# Fitting a minibinder to a putative nickel-responsive regulator

A histidine at the end of a β-strand, able both to form hydrogen bonds and to lie against aromatic rings, was the landmark of this site on a bacterial putative nickel-responsive regulator. Beside the strand ran a helix bearing both hydrophobic and acidic side chains.

Target sequence: MKKIKNAAADRLVRFSVSLEQKLLNVLDSHVRSMNYPTRSEALRDLIKEIAVDKEWTGGARVAAVATIVYDHHRHAVVDKLLEIQHDAGDVIISSQHVHLDCDNCLEIIAVRGPASKIKDFFRRLKTIKGIKHASLSRATLGSQIP

Starting minibinder: QERVVTYIAPPGFYGSDEAFEEYVAREVARVLRVYPDYEEPYDIEYEKDEEGTWTATVVFEKK

All structures were modelled, and computation rather than measurement decided whether a mutation strengthened binding, weakened it or left it alone.

The landmark, target His99, was initially surrounded by binder Pro10, Phe13, Tyr14 and Tyr23. The binder's first strand paired with the target backbone from Ser95 to His99, while its first helix and the following loop covered the target helix from His75 to His86. Each trial altered the parent sequence, meaning the best design up to that point. The binder had 63 residues, and every residue numbered 70 or higher belongs to the target.

## Trial 1. Glu27Arg

Glu27, in the binder's first helix, had no lasting contact with the target. Arginine in its place improved predicted binding. The new side chain formed hydrogen bonds with target Tyr70 and His97, probably because its length and donor groups reached partners that glutamate could not. Arg27 entered the parent sequence.

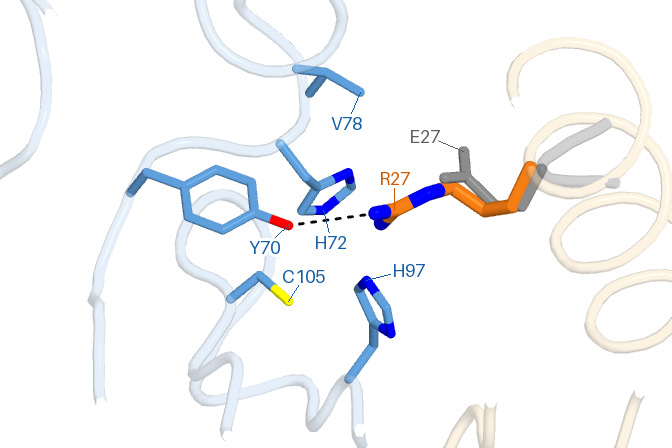
Glu27Arg near target Tyr70 and His97, with the old side chain gray, the new one orange and target residues blue. The close-ups each come from a single predicted structure, whose polar contacts are dashed; some don't hold up in repeat predictions, and the text doesn't count them.

## Trial 2. Arg27Asp + Arg30Lys

Two helix arginines were replaced together. Arg27 bonded to target Tyr70 and His97, while Arg30 hydrogen-bonded to His75, lay against Val78 and Leu82, and formed a salt bridge with Asp79. The variant was a far poorer predicted binder and was discarded. No reliable arrangement of the complex emerged, so its contacts could not be read. Aspartate is short and reverses the charge, and lysine lacks arginine's broad guanidinium group; either change could have been responsible.

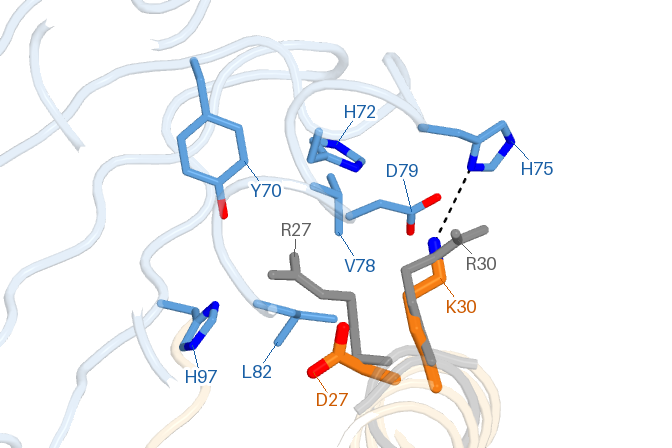
Arg27Asp + Arg30Lys, shown with target Tyr70, His75, Asp79 and His97.

## Trial 3. Arg3Ala

Early in the first strand, Arg3 rested against target Ile92 and hydrogen-bonded to the backbone of Gln85 and Gly89. Shortening it to alanine was predicted to be severely damaging, and the parent sequence stood. Ala3 only grazed Ile93, and a new bond from binder Tyr35 to the His86 backbone did not compensate. A large side chain here apparently helped secure this end of the strand.

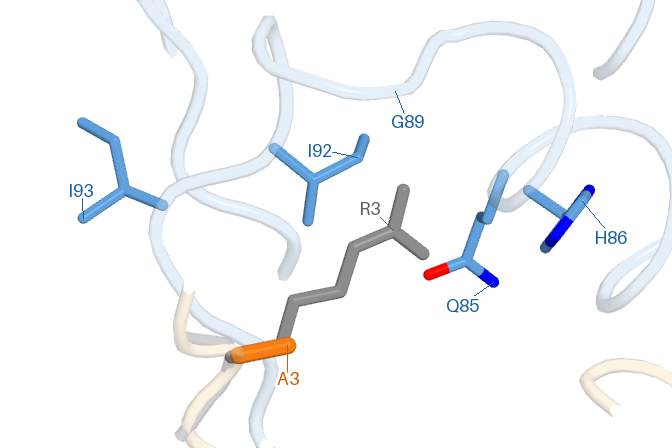
Arg3Ala beside target Gln85, Gly89, Ile92 and Ile93.

## Trial 4. Val5Ser + Pro10Leu

Val5, in the first strand, made glancing contact with target Ser95 and His97, as the loop residue Pro10 did with His99. The calculation disfavored the pair, which was dropped. Ser5 gained a hydrogen bond to Ser95, Leu10 had no steady partner, and binder Phe13 shifted from target Cys102 to Leu100. Removing the rigid proline may have loosened the loop, although neither mutation was tested alone.

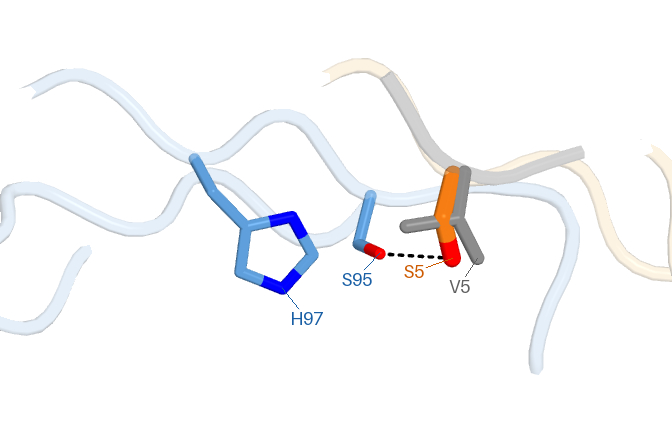
Val5Ser opposite target Ser95 and His97.

## Trial 5. Val4Ile + Tyr35Met

Val4 paired through its backbone with target Ser95. Tyr35, in the loop after the helix, touched Leu82 and His86 and hydrogen-bonded to the Leu82 backbone. The double mutant was a better predicted binder and became the parent sequence. Ile4 preserved the strand pairing, while Met35 lay against the same residues as tyrosine without the hydrogen bond. Flexible, nonpolar methionine may have fitted that surface more comfortably, but the larger isoleucine could also have contributed.

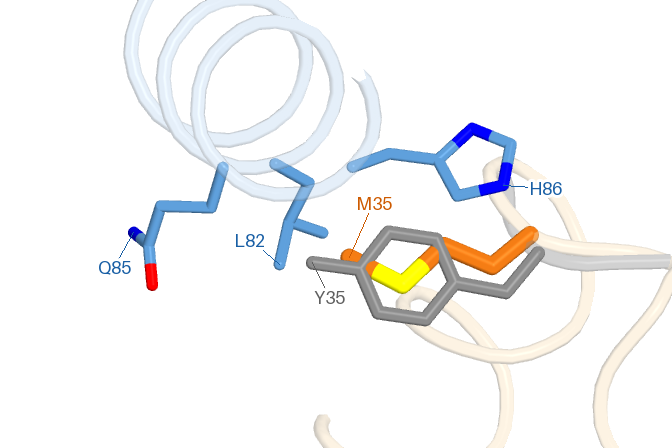
Tyr35Met next to target Leu82, Gln85 and His86.

## Trial 6. Arg27Tyr

Arg27 still supplied hydrogen bonds to target Tyr70 and His97. With tyrosine there, predicted binding was reduced, so arginine stayed. The ring leaned on His97 but made neither bond, suggesting that aromatic contact was a poor substitute for arginine's polar reach. Elsewhere, binder Arg30 gained contact with Leu82, while Tyr14 lost its packing against His99 and Val34 drew away from Asp79.

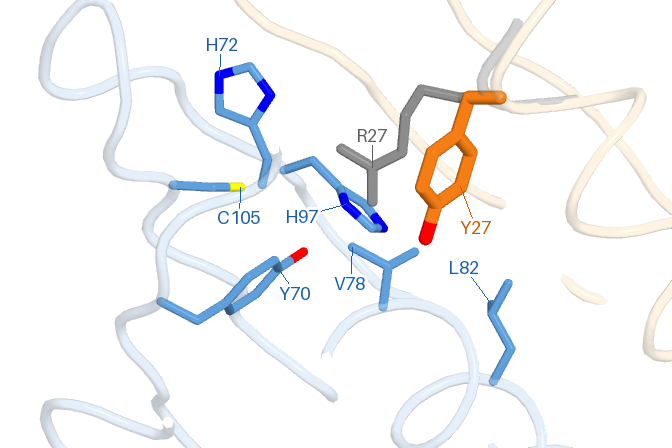
Arg27Tyr among target Tyr70, His72, Val78 and His97.

## Trial 7. Arg3Phe + Ile4Met + Val5Ser + Trp54Arg

In the first strand, Arg3 contacted target Gln85, Gly89 and Ile92, Ile4 paired with Ser95, and Val5 brushed Ser95 and His97. Trp54, in the third strand, had no consistent target contact. The combination was favored by the calculation, and all four mutations were carried forward.

Phe3 kept the contact with Ile92 while giving up arginine's hydrogen bonds. Met4 paired with the backbone of Ile93 as well as Ser95, and Ser5 hydrogen-bonded to Ser95. Binder Thr6 gained a further bond to His97, whereas Arg27 lost its own. More extensive strand pairing plausibly helped, but no single mutation could be credited. Notably, Val5Ser had also been part of a disfavored pair in trial 4.

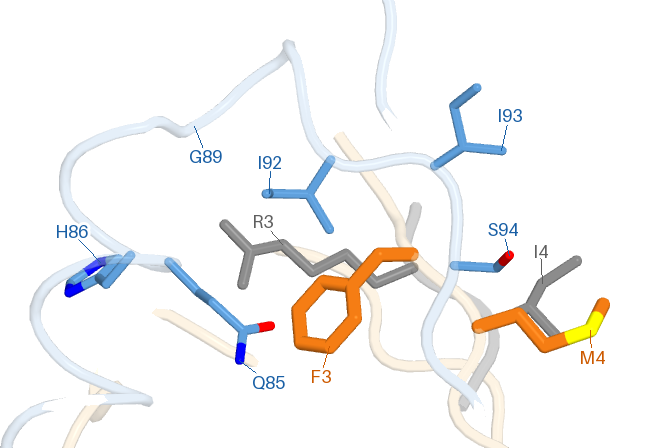
Arg3Phe + Ile4Met alongside target Gln85, Gly89, Ile92 and Ile93.

## Trial 8. Arg30Tyr

Arg30 stretched across target His75, Val78, Asp79 and Leu82, forming a salt bridge with the aspartate. Tyrosine made the design a poorer predicted binder and was not retained. It still hydrogen-bonded to His75 and touched Val78, but no longer engaged Asp79 or Leu82. The lost charge pairing and narrower coverage of the helix were the likely costs.

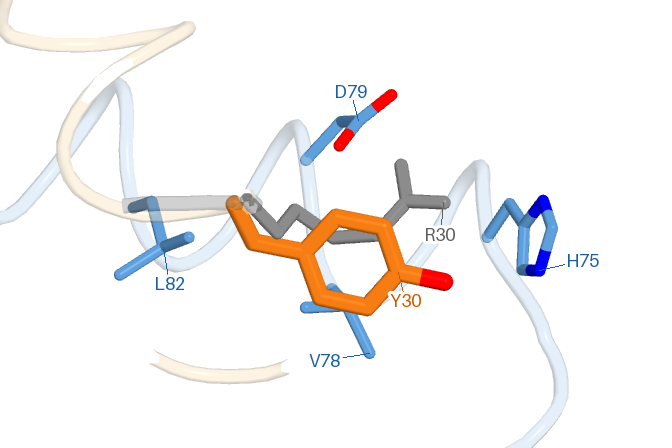
Arg30Tyr facing target His75, Val78, Asp79 and Leu82.

## Trial 9. Tyr14Asn

From the loop after the first strand, Tyr14 both lay against target His99 and hydrogen-bonded to it. Asparagine was predicted to be damaging, leaving the parent sequence in place. Asn14 made no persistent contact with the target. Although its amide can form hydrogen bonds, it was probably too short to reach the histidine.

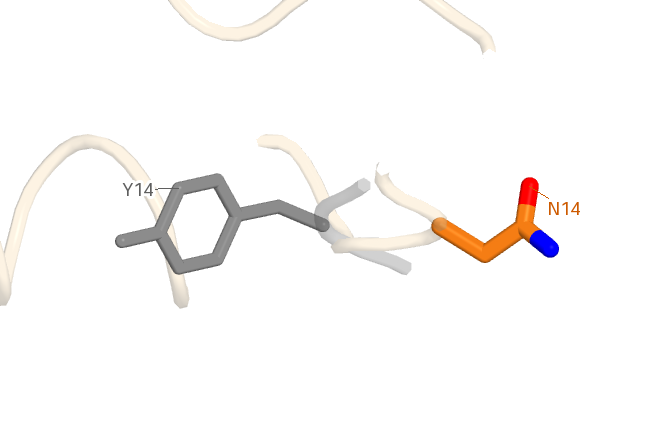
Tyr14Asn, with the old binder superimposed on the new pose and no target residue drawn.

## Trial 10. Val31Ala

Val31, in the binder's helix, sat against target Leu82. Predicted binding was reduced when it became alanine, and valine was kept. Ala31 still touched Leu82, but binder Met35 lost that contact, while Tyr38 settled against His86. Valine's extra bulk may have supported the whole hydrophobic cluster around the leucine.

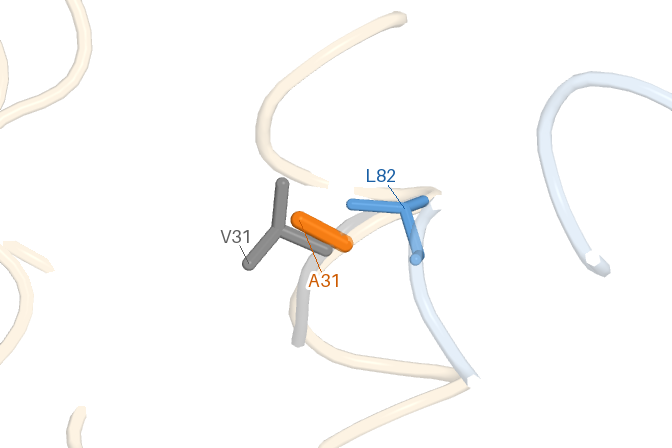
Val31Ala beside target Leu82.

## Trial 11. Ala9Gln + Tyr23His + Arg30Pro + Tyr38Phe

Strand residue Ala9 and loop residue Tyr38 only skimmed target His99 and His86, respectively. In the helix, Tyr23 rested on His99 and Arg30 spanned His75 to Leu82. The calculation disfavored this set, and none of it was adopted.

Gln9 and Phe38 remained marginal, and His23 added a hydrogen bond to His99, but Pro30 touched only Leu82. Binder Pro10 and Met35 gained contacts, whereas Phe3 left Ile92, Met4 stopped pairing with Ile93, and Phe13 left Cys102. Proline was a reasonable suspect, since it removed the salt bridge and tends to distort helices, but its effect was not isolated.

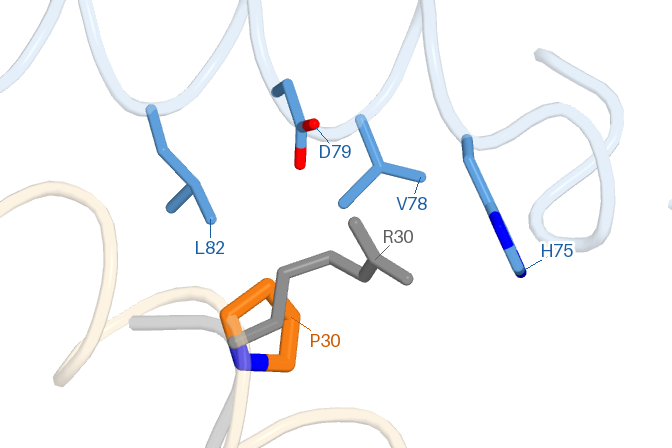
Arg30Pro opposite target His75, Val78, Asp79 and Leu82.

## Trial 12. Thr6Tyr

Thr6 lay in the middle of the first strand, its backbone bonded to target Ser95 and His97. Tyrosine left predicted binding essentially unchanged, and the parent sequence kept threonine. The backbone bonds persisted, and the ring added contact with Gln96. This position seemed to contribute mainly through its main chain.

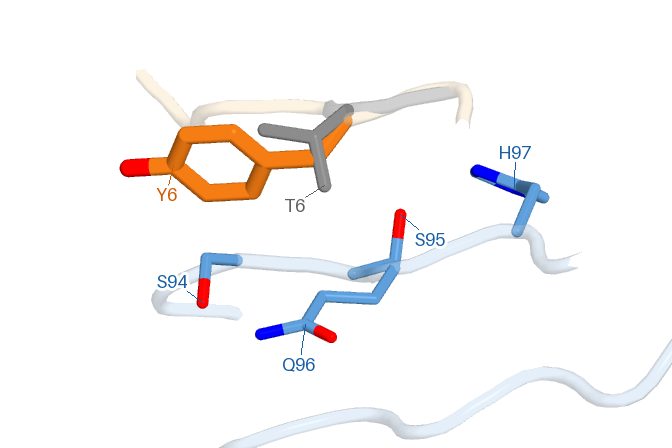
Thr6Tyr along the target strand from Ser94 to His97.

## Trial 13. Tyr14Phe + Tyr23Gln

Both binder tyrosines lay against target His99, and Tyr14 also hydrogen-bonded to it. Replacing them reduced predicted binding, so both were retained. Phe14 scarcely reached His99, and Gln23 only brushed His72 and His99. Binder Arg27 regained its bond to His97 and formed a salt bridge with Glu107, but the looser enclosure of His99 apparently outweighed these gains. The cost could not be divided between the mutations.

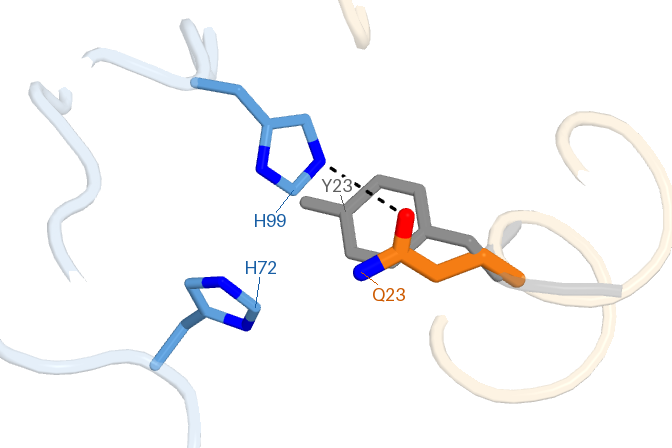
Tyr23Gln near target His72 and His99.

## Trial 14. Phe3Gln + Pro10Ala + Arg30Val + Val34Leu

Phe3 contacted target Ile92, and Pro10 lightly touched His99. From the binder's helix, Arg30 covered His75 to Leu82, while Val34 met Asp79, Leu82 and Glu83. The variant was strongly disfavored by the calculation and was set aside. It could not be placed on the target with confidence. Disturbing the strand and helix contacts at once may have been too much, although no individual cause could be identified.

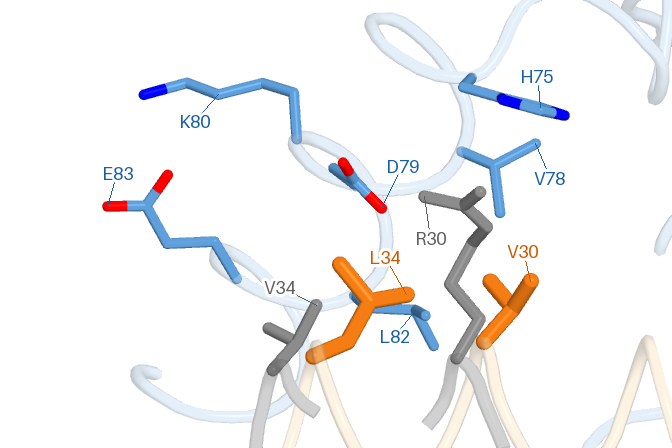
Arg30Val + Val34Leu overlaid on the earlier design's pose, near target His75, Asp79, Leu82 and Glu83.

## Trial 15. Tyr14His

Tyr14 offered target His99 both a ring surface and a hydrogen bond. The histidine variant was a poorer predicted binder and went no further. His14 kept a hydrogen bond but lost the close packing, while binder Phe13 picked up contact with Leu100. Together with the asparagine and phenylalanine variants, this suggested that tyrosine suited the position by providing both interactions.

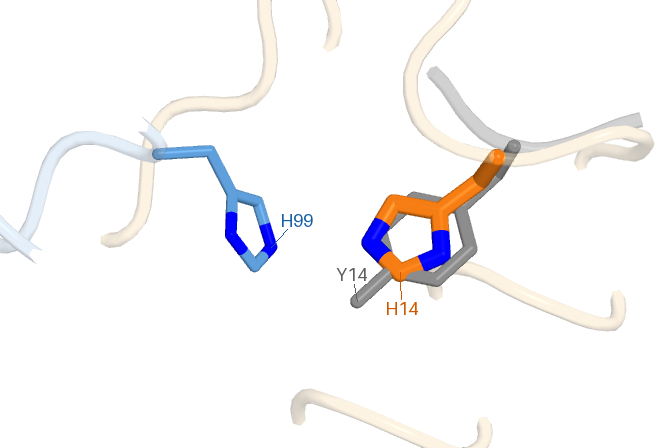
Tyr14His beside target His99.

## Trial 16. Phe13Ile

The loop residue Phe13 lay across target His99, Asp101 and Cys102. Isoleucine was predicted to be tolerated, with no clear gain, so the parent sequence stood. Ile13 kept His99 and Asp101 but lost Cys102, and binder Pro10 settled more closely against His99. A bulky hydrophobic group appeared sufficient here, even without a ring.

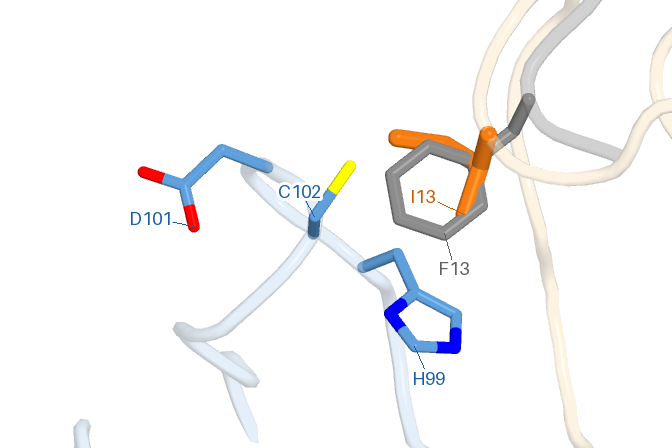
Phe13Ile with target His99, Asp101 and Cys102.

## Trial 17. Met4Thr + Tyr23Leu

Met4 paired with the target backbone at Ile93 and Ser95, and Tyr23 leaned on His99. Together, the mutations were predicted to be damaging and were not kept. Both new residues nevertheless preserved those interactions. Binder Pro10 and Arg27 gained contacts with His99 and Val78, respectively, and Phe13 exchanged Cys102 for Leu100. The contacts did not explain the outcome.

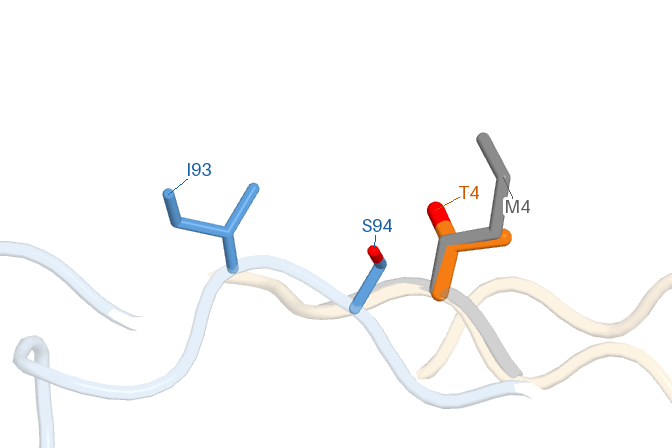
Met4Thr next to target Ile93 and Ser94.

## Trial 18. Arg30Leu

Arg30 combined polar bonds to target His75 and Asp79 with nonpolar contact at Val78 and Leu82. Leucine reduced predicted binding and was rejected. It merely grazed Val78, Asp79 and Leu82, and binder Phe3 lost contact with Ile92. Leucine suits helices well, so the likelier shortcoming was its lack of arginine's reach and charged tip.

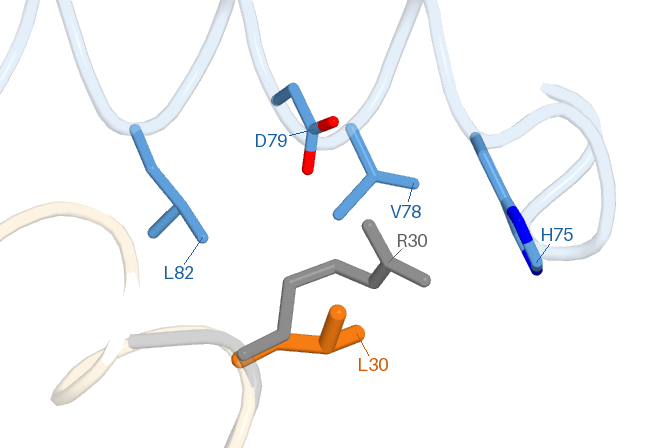
Arg30Leu facing target His75, Val78, Asp79 and Leu82.

## What the target wants from a binder

The best design arose in trial 7 and was a far better predicted binder than the starting sequence, with a confidently modelled interface. Relative to the start, it carried Arg3Phe + Val4Met + Val5Ser + Glu27Arg + Tyr35Met + Trp54Arg.

Final sequence: QEFMSTYIAPPGFYGSDEAFEEYVARRVARVLRVMPDYEEPYDIEYEKDEEGTRTATVVFEKK

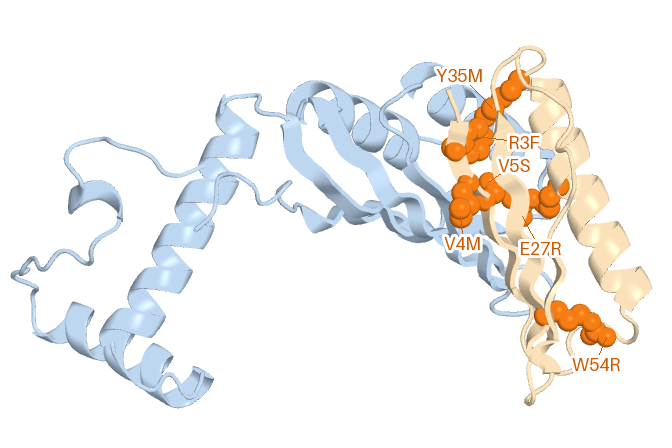
The final complex, with the target pale blue, the binder pale orange and side chains that differ from the start as orange spheres.

The predictions favored a binder strand whose backbone, at positions 4, 6 and 8, paired with the target from Ile93 to His99. Position 6 accepted threonine or tyrosine, whereas position 3 appeared to need a large side chain, such as arginine or phenylalanine, against target Ile92. Phe3, Met4, Ser5, Met35 and Arg54 were favored only within combinations, so their individual worth remained uncertain.

Around target His99, the calculation preferred tyrosine at binder position 14 and accepted either phenylalanine or isoleucine at 13. Every variant lacking Pro10 or Tyr23 was disfavored, though each carried other mutations. On the binder's helix, it favored arginine at 27, reaching target Tyr70, and arginine at 30, bonding to His75 and Asp79. Nonpolar side chains at 31, 34 and 35 gathered around target Leu82 in the best design.

The changes to avoid, according to the predictions, were truncating position 3 or 31 to alanine, giving up either the ring contact or the hydrogen bond of Tyr14, and replacing the long, positively charged arginines at 27 and 30.